Interviewer: The target is a bacterial ribbon-helix-helix CopG domain-containing protein.

Target sequence: MATSVKLDDNLKSRIQHLAEVRQRSAHWIMREAIRDYVEREEKRESFKQDALRAWEAYQENGLHLTLEEADDWLAKLEAGDNTELPECHV

Starting minibinder: MTISEVIAELKKIFFSPEERDRLRRLKAVYGPDDKIINAFISIMVGDLDKMIKESGGDVSIEDFEEALELFFDIFEEILR

Structure prediction before any mutation:
């Protein structure tokens, strides 16, 4: 699918300068910028959906983790013990 | 407590300088890993609701979504 985006002259000039500094084409700079933005927004949406699911489970059943349980688990990961996340509970 | 006060308190607990360094160390060993984020989410739903209810309030889904926006930005800053 072909897509075009209109850019003002100031932005075009800034992109061209950056491309020169990084020894890349302006086209490469634009594609990388768009990729980075889309990937970050996809991560944001995934985070939000995971959180909404956890919120719904908590509202229905009280399922959660305590701060102490998570801290204990993080300490195990730091010690090199790659254990699974504790199960949520009521 | 208001939602803003609860968010500020959670930031002190989960994003103190010591916890930020812990997250960076874990990222260096395991890479960006969703299980750390999922653990935080599981704590946050319980802690947020508890703090608001102890203040005589209730957490709406809009309040929860506001908190998520702030915490996502912090996680991205640390784990990027």
């Amino acid at each position: 699918m072909a897509t075009s985006v209109k850019l003002d002259d100031n932005l075009k000039s800034r992109i061209q300068h950056l491309a020169e500094v990084r020894q890349r084409s302006a086209h490469w700079i634009m594609r990388e910028a768009i990729r980075d933005y889309v990937e970050r927004e996809e991560k944001r949406e995934s985070f939000k959906q995971d959180a909404l699911r956890a919120w719904e489970a908590y509202q229905e059943n009280g399922l959660h983790l305590t701060l102490e349980e998570a801290d204990d688990w993080l300490a195990k990961l730091e010690a090199g013990d790659n254990t699974e996340l504790p199960e949520c509970h009521v | 407590m208001t939602i803003s006060e609860v968010i500020a308190e959670l930031k002190k607990i989960f994003f103190s300088p010591e916890e930020r360094d812990r997250l960076r160390r874990l990222k260096a060993v395991y890479g960006p890993d969703d299980k750390i984020i999922n653990a935080f989410i599981s704590i946050m739903v319980g802690d947020l609701d508890k703090m608001i209810k102890e203040s005589g309030g209730d957490v709406s889904i809009e309040d929860f979504e506001e908190a998520l926006e702030l915490f996502f930005d912090i996680f991205e800053e640390i784990l990027r």

All structures and effects here are computed, with nothing measured in a lab.

The first candidate is A39→M/F72→Y. Binder A39 touches the target's W73 and L85, and binder F72 lies against its K43, R44 and F47. What happens to the interaction?

Designer: It is predicted to hold, so the starting binder remains the working design. M39 additionally reaches the target's A70 and L74, while Y72 loses its K43. Gains and losses may cancel.

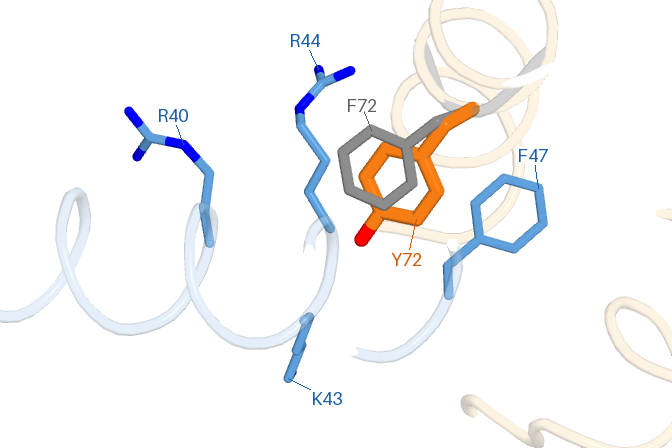
F72→Y beside target R40, K43, R44 and F47, with the old side chain gray, the new one orange and target residues blue. Only one of the repeated predictions is pictured each time, with dashes for its possible hydrogen bonds; the description keeps to bonds found in a majority of the models.

Interviewer: Binder V59 and F64 both touch the target's W55, and F64 also meets its A51 and L52. Does V59→I/F64→Q strengthen binding?

Designer: No, predicted binding weakens, and the binder cannot be placed reliably. Replacing an aromatic ring with a polar amide probably suits this greasy patch poorly.

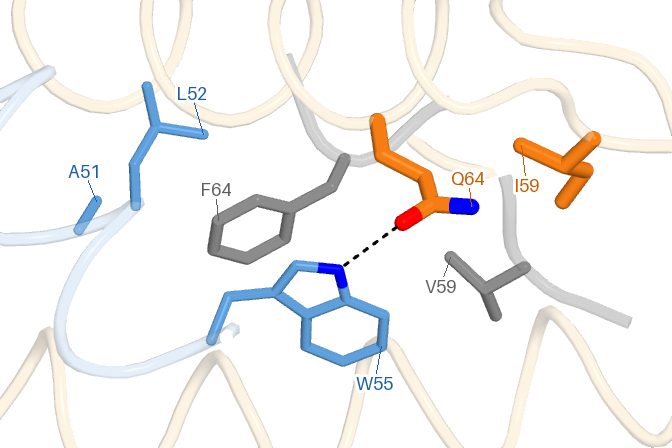
V59→I/F64→Q near target A51, L52 and W55.

Interviewer: Binder E65 grazes the target's K48 and L52, and binder E69 forms a salt bridge with its R44. Does E65→R/E69→P improve binding?

Designer: No, it comes out worse, with no dependable predicted arrangement. Proline removes the bridge and may distort the binder's fourth helix, while arginine could repel the target's K48.

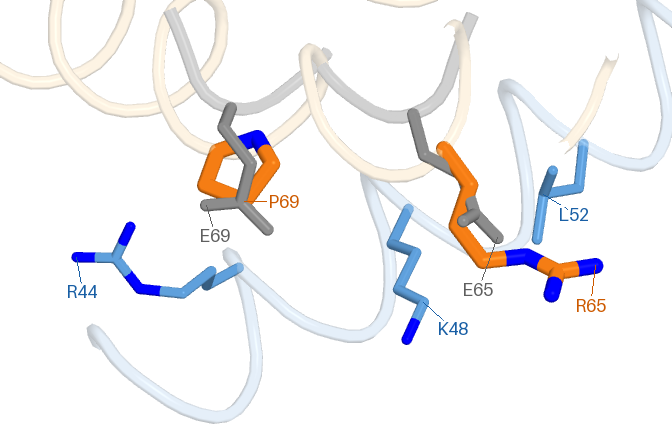
E65→R/E69→P near target R44, K48 and L52.

Interviewer: Should I prioritize L68→A/E69→D? Binder L68 rests against the target's F47, K48 and A51, beside that E69 bridge.

Designer: Yes, predicted binding rises, and this becomes the working design. A68 only skims those residues, but D69 bridges to both R44 and K48 on the target. Shorter side chains may let the charges pair better, though neither edit is isolated.

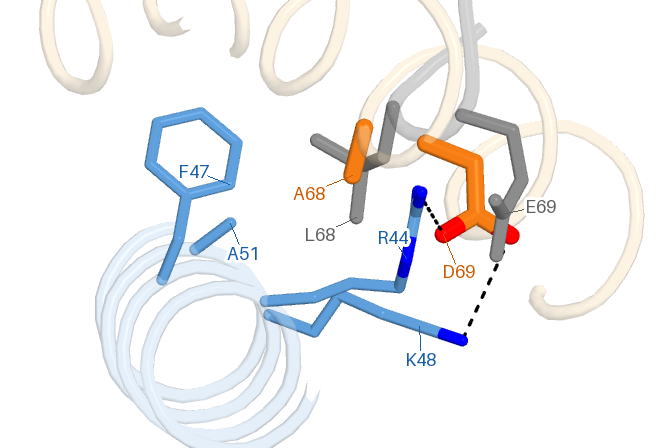
L68→A/E69→D near target R44, F47, K48 and A51.

Interviewer: Binder I41 contacts the target's F47 and A51, and binder S42 its L65. What does I41→V/S42→N do?

Designer: Nothing notable in the prediction, so the working design stays. V41 keeps both partners, while N42 makes a backbone hydrogen bond with the target's L65 and reaches its C88. Both edits appear to fit.

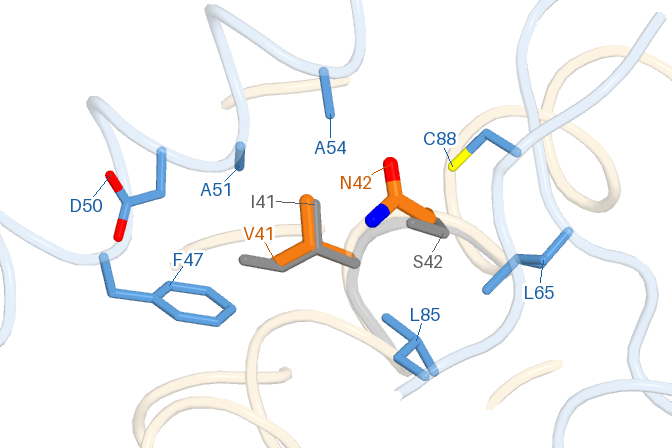
I41→V/S42→N near target F47, A51, L65 and C88.

Interviewer: Binder L26 sits against the target's L77 and E78, and binder F75 against its F47. Does L26→Q/F75→D strengthen binding?

Designer: No, modelled binding is far weaker, and the placement becomes uncertain. Two hydrophobic contacts turn polar, and burying aspartate beside an aromatic ring is probably especially costly.

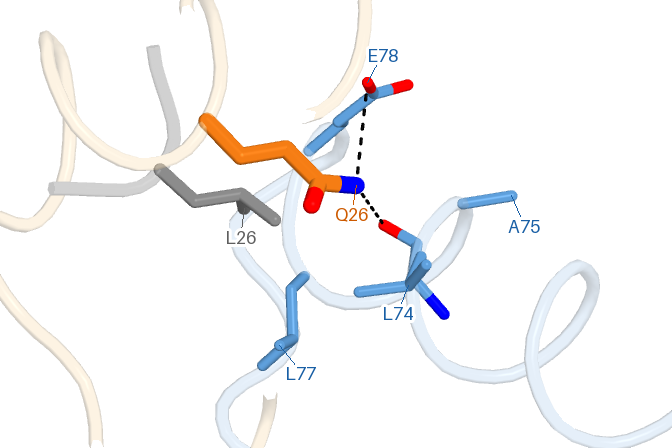
L26→Q near target L74, A75, L77 and E78.

Interviewer: At those same positions, does L26→K/F75→M improve binding?

Designer: No, it is computed as roughly neutral and is not kept. K26 touches the target's L74 and E78 and hydrogen-bonds to the L74 backbone. M75 has no consistent target contact, suggesting the ring is dispensable if a sizeable nonpolar residue replaces it.

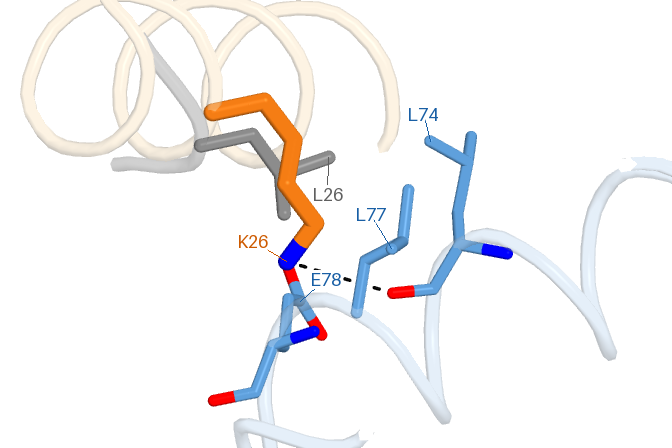
L26→K near target L74, L77 and E78.

Interviewer: Binder R22 bridges to the target's D71 and E78 and touches its L74, while binder S42 meets its L65. Should I prioritize R22→Q/S42→T?

Designer: No, expected binding falls, leaving no trustworthy pose. Glutamine gives up the charge that complements this acidic patch, and branched threonine may fit awkwardly.

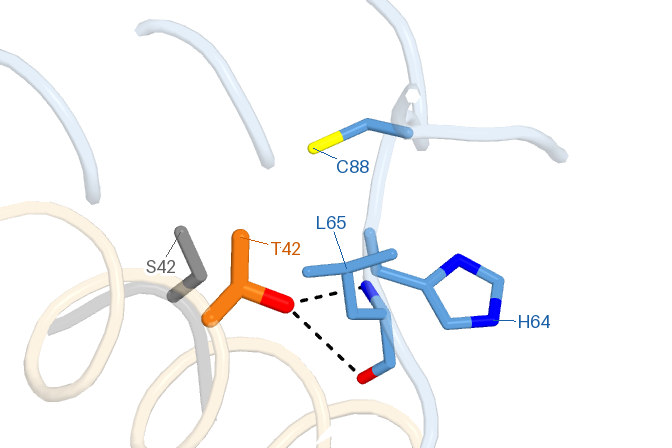
S42→T near target H64, L65 and C88.

Interviewer: In the working design, binder F72 contacts the target's R40, K43, R44 and F47, and S42 still meets its L65. What does S42→Q/F72→H do?

Designer: It loosens the predicted interaction. Q42 adds the target's C88, but its R40 loses contact with binder H72, D73 and E76. The smaller, more polar ring may cover this surface less well.

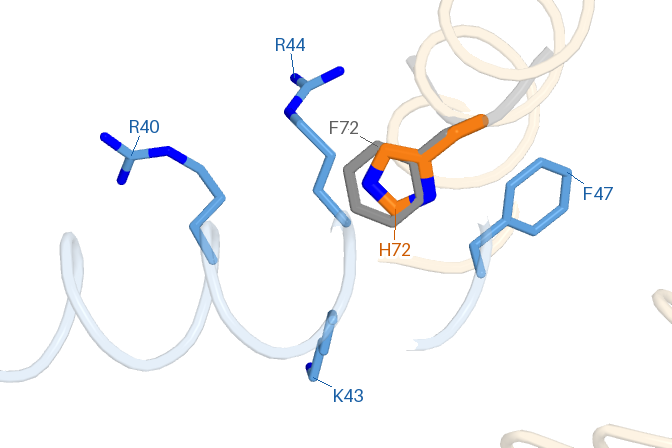
F72→H near target R40, K43, R44 and F47.

Interviewer: Binder F40 touches the target's L74, and binder I61 its L52. Does F40→V/I61→K strengthen binding?

Designer: No, predicted binding stays about the same, as does the working design. V40 makes no lasting contact, whereas K61 keeps the target's L52, adds W55 and bridges to E56, perhaps compensating.

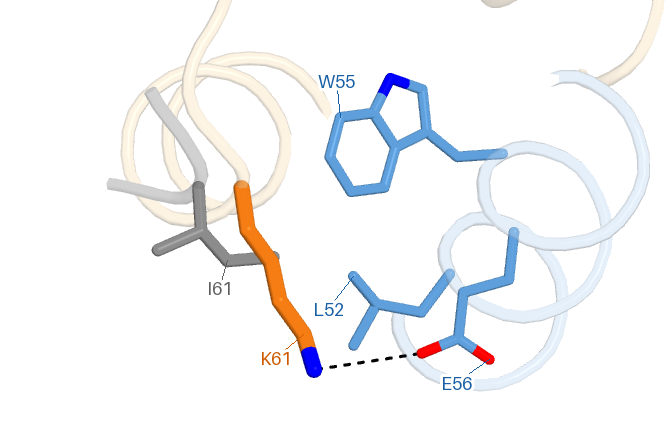
I61→K near target L52, W55 and E56.

Interviewer: Binder I37 shares the target's F47 with binder F72. Does I37→T/F72→H improve binding?

Designer: No, modelled binding worsens. T37 keeps its contact, but H72 again loses the target's R40, and the bridges from binder D69 to target R44 and binder D73 to target R40 disappear. Histidine is the common suspect, though always paired with another edit.

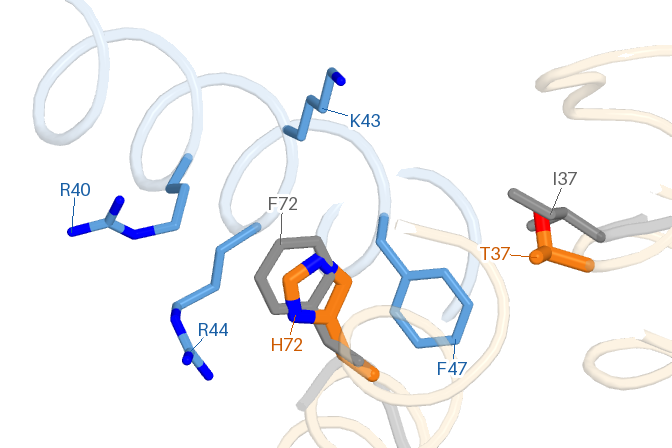
I37→T/F72→H near target R40, K43, R44 and F47.

Interviewer: Should I prioritize D47→N/F72→M? Binder D47 has no regular partner, while F72 spans that stretch from target R40 to F47.

Designer: No, predicted binding falls. N47 hydrogen-bonds to the backbone of the target's L65 and touches its L67, but M72 retains only R44 and F47 there. Position 72 seems to prefer a large aromatic ring.

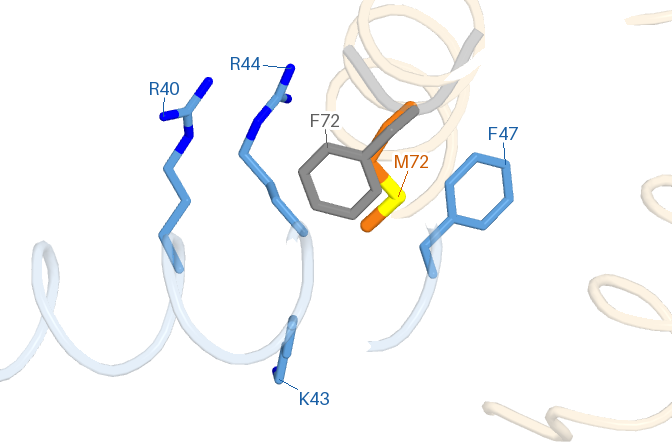
F72→M near target R40, K43, R44 and F47.

Interviewer: Binder A39 touches the target's W73 and L85, and binder D69 bridges to its R44 and K48. What does A39→V/D69→W do?

Designer: The computed interaction loosens, and the binder's position becomes unclear. Tryptophan cannot make those bridges, a likely cause, though valine is also a poor helix former.

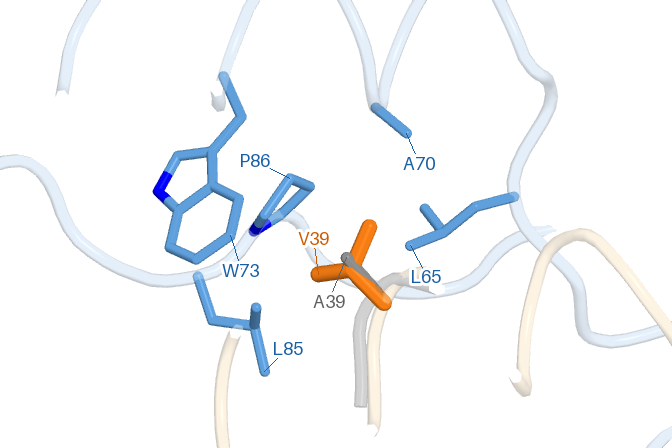
A39→V near target A70, W73 and L85.

Interviewer: Binder E19 sits near the target's like-charged D71, while binder K35 touches its W73 and hydrogen-bonds to its N82. Does E19→R/K35→R strengthen binding?

Designer: Yes, predicted binding is far stronger, making this the working design. R19 bridges to the target's D71 and touches its L67. R35 keeps the lysine's contacts and adds a hydrogen bond to the target's T83 backbone. Turning repulsion into attraction plausibly helps, but the credit cannot be divided.

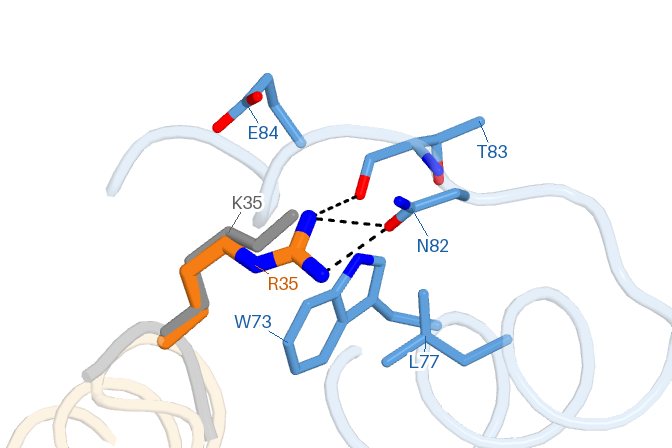
K35→R near target W73, N82 and T83.

Interviewer: Binder Y30 contacts the target's L77 and N82 and hydrogen-bonds to the L77 backbone, while binder F75 meets its F47. Does Y30→I/F75→T improve binding?

Designer: No, the prediction is far worse and offers no reliable arrangement. Isoleucine lacks tyrosine's hydroxyl, and small, polar threonine may leave a gap that methionine could fill.

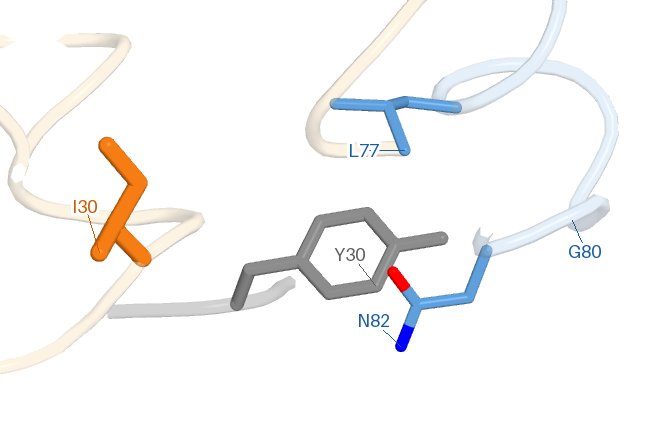
Y30→I laid onto the earlier design's pose, near target L77, G80 and N82.

Interviewer: Binder V45 nestles against the target's A54, W55 and Y58, and binder E65 brushes its K48 and L52. Should I prioritize V45→Y/E65→W?

Designer: No, expected binding falls. Y45 gains a hydrogen bond to the target's A51 backbone but loses its Y58, and W65 leans on its K48 and L52. Binder I41 and I61 each lose a contact, so the bulky rings may displace their neighbours.

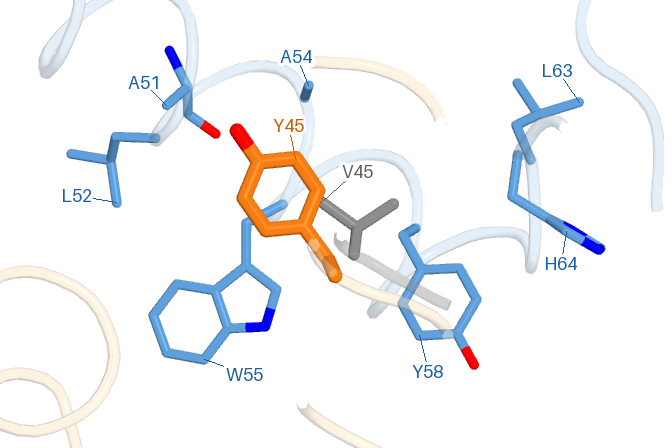
V45→Y near target A51, A54, W55 and Y58.

Interviewer: What does A39→L/E54→A do? Binder A39 still meets the target's W73 and L85, and binder E54 has no persistent partner.

Designer: It tightens the predicted interaction and becomes the working design. L39 adds the target's A70 and L74, while binder A54 stays out of contact. Leucine may fill the hollow well, but methionine reached the same residues in a neutral candidate, so contacts alone don't explain the gain.

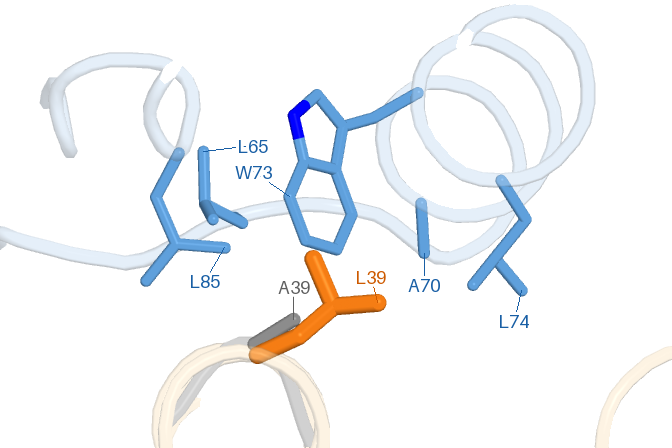
A39→L near target A70, W73, L74 and L85.

Interviewer: Binder F14 rests on the target's L67, and binder G46 lightly touches its Y58 and H64. Does F14→H/G46→V strengthen binding?

Designer: No, predicted binding drops sharply, and the pose is uncertain. Valine may clash where glycine allows a close approach, and histidine is less hydrophobic than phenylalanine.

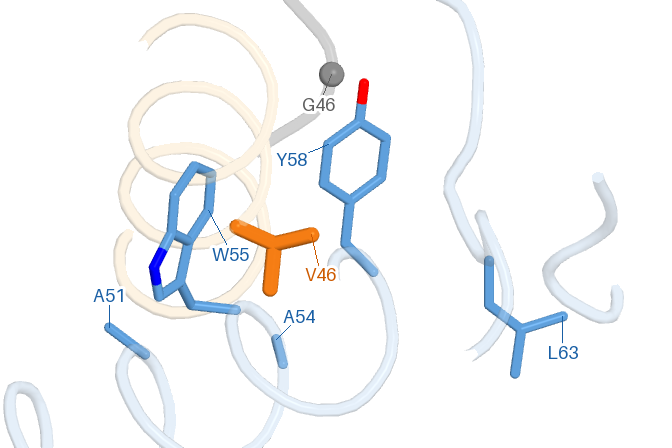
G46→V laid onto the earlier design's pose, near target A54, W55, Y58 and L63.

Interviewer: Which design is best overall?

Designer: The one carrying L68→A/E69→D, E19→R/K35→R and A39→L/E54→A, predicted to bind far better than the start.

Final sequence: MTISEVIAELKKIFFSPERRDRLRRLKAVYGPDDRIINLFISIMVGDLDKMIKASGGDVSIEDFEEAADLFFDIFEEILR

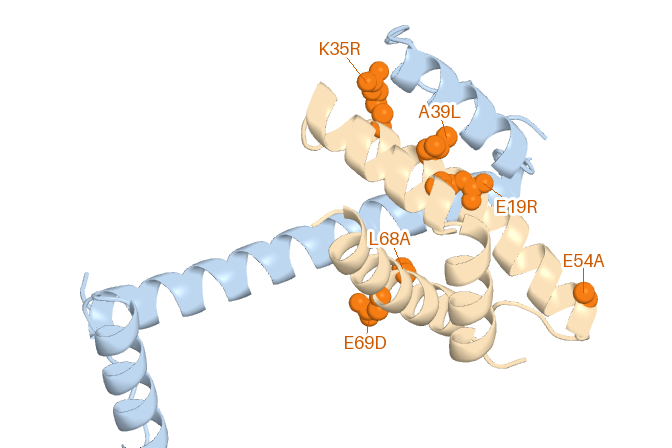
The final complex, with the target pale blue, the binder pale orange and changed side chains as orange spheres.

Interviewer: What does this target want from a binder?

Designer: The predictions favor matched charges around a hydrophobic centre, though paired edits make each preference an inference. Binder arginines 19, 22 and 25 face the target's D71 and E78, while acidic binder residues 69, 73 and 76 face its R40, R44 and K48.

Binder L39 and I43 cover the target's nonpolar surface from L65 to L74, compact V45 and aromatic F64 meet its W55, and a large ring at binder 72 meets its F47. Binder Y30 and R35 supply hydrogen bonds to the target's backbone.

The predictions argue against lost salt bridges, proline in the fourth helix, small polar residues at binder 75, and extra bulk at binder 45 or 46.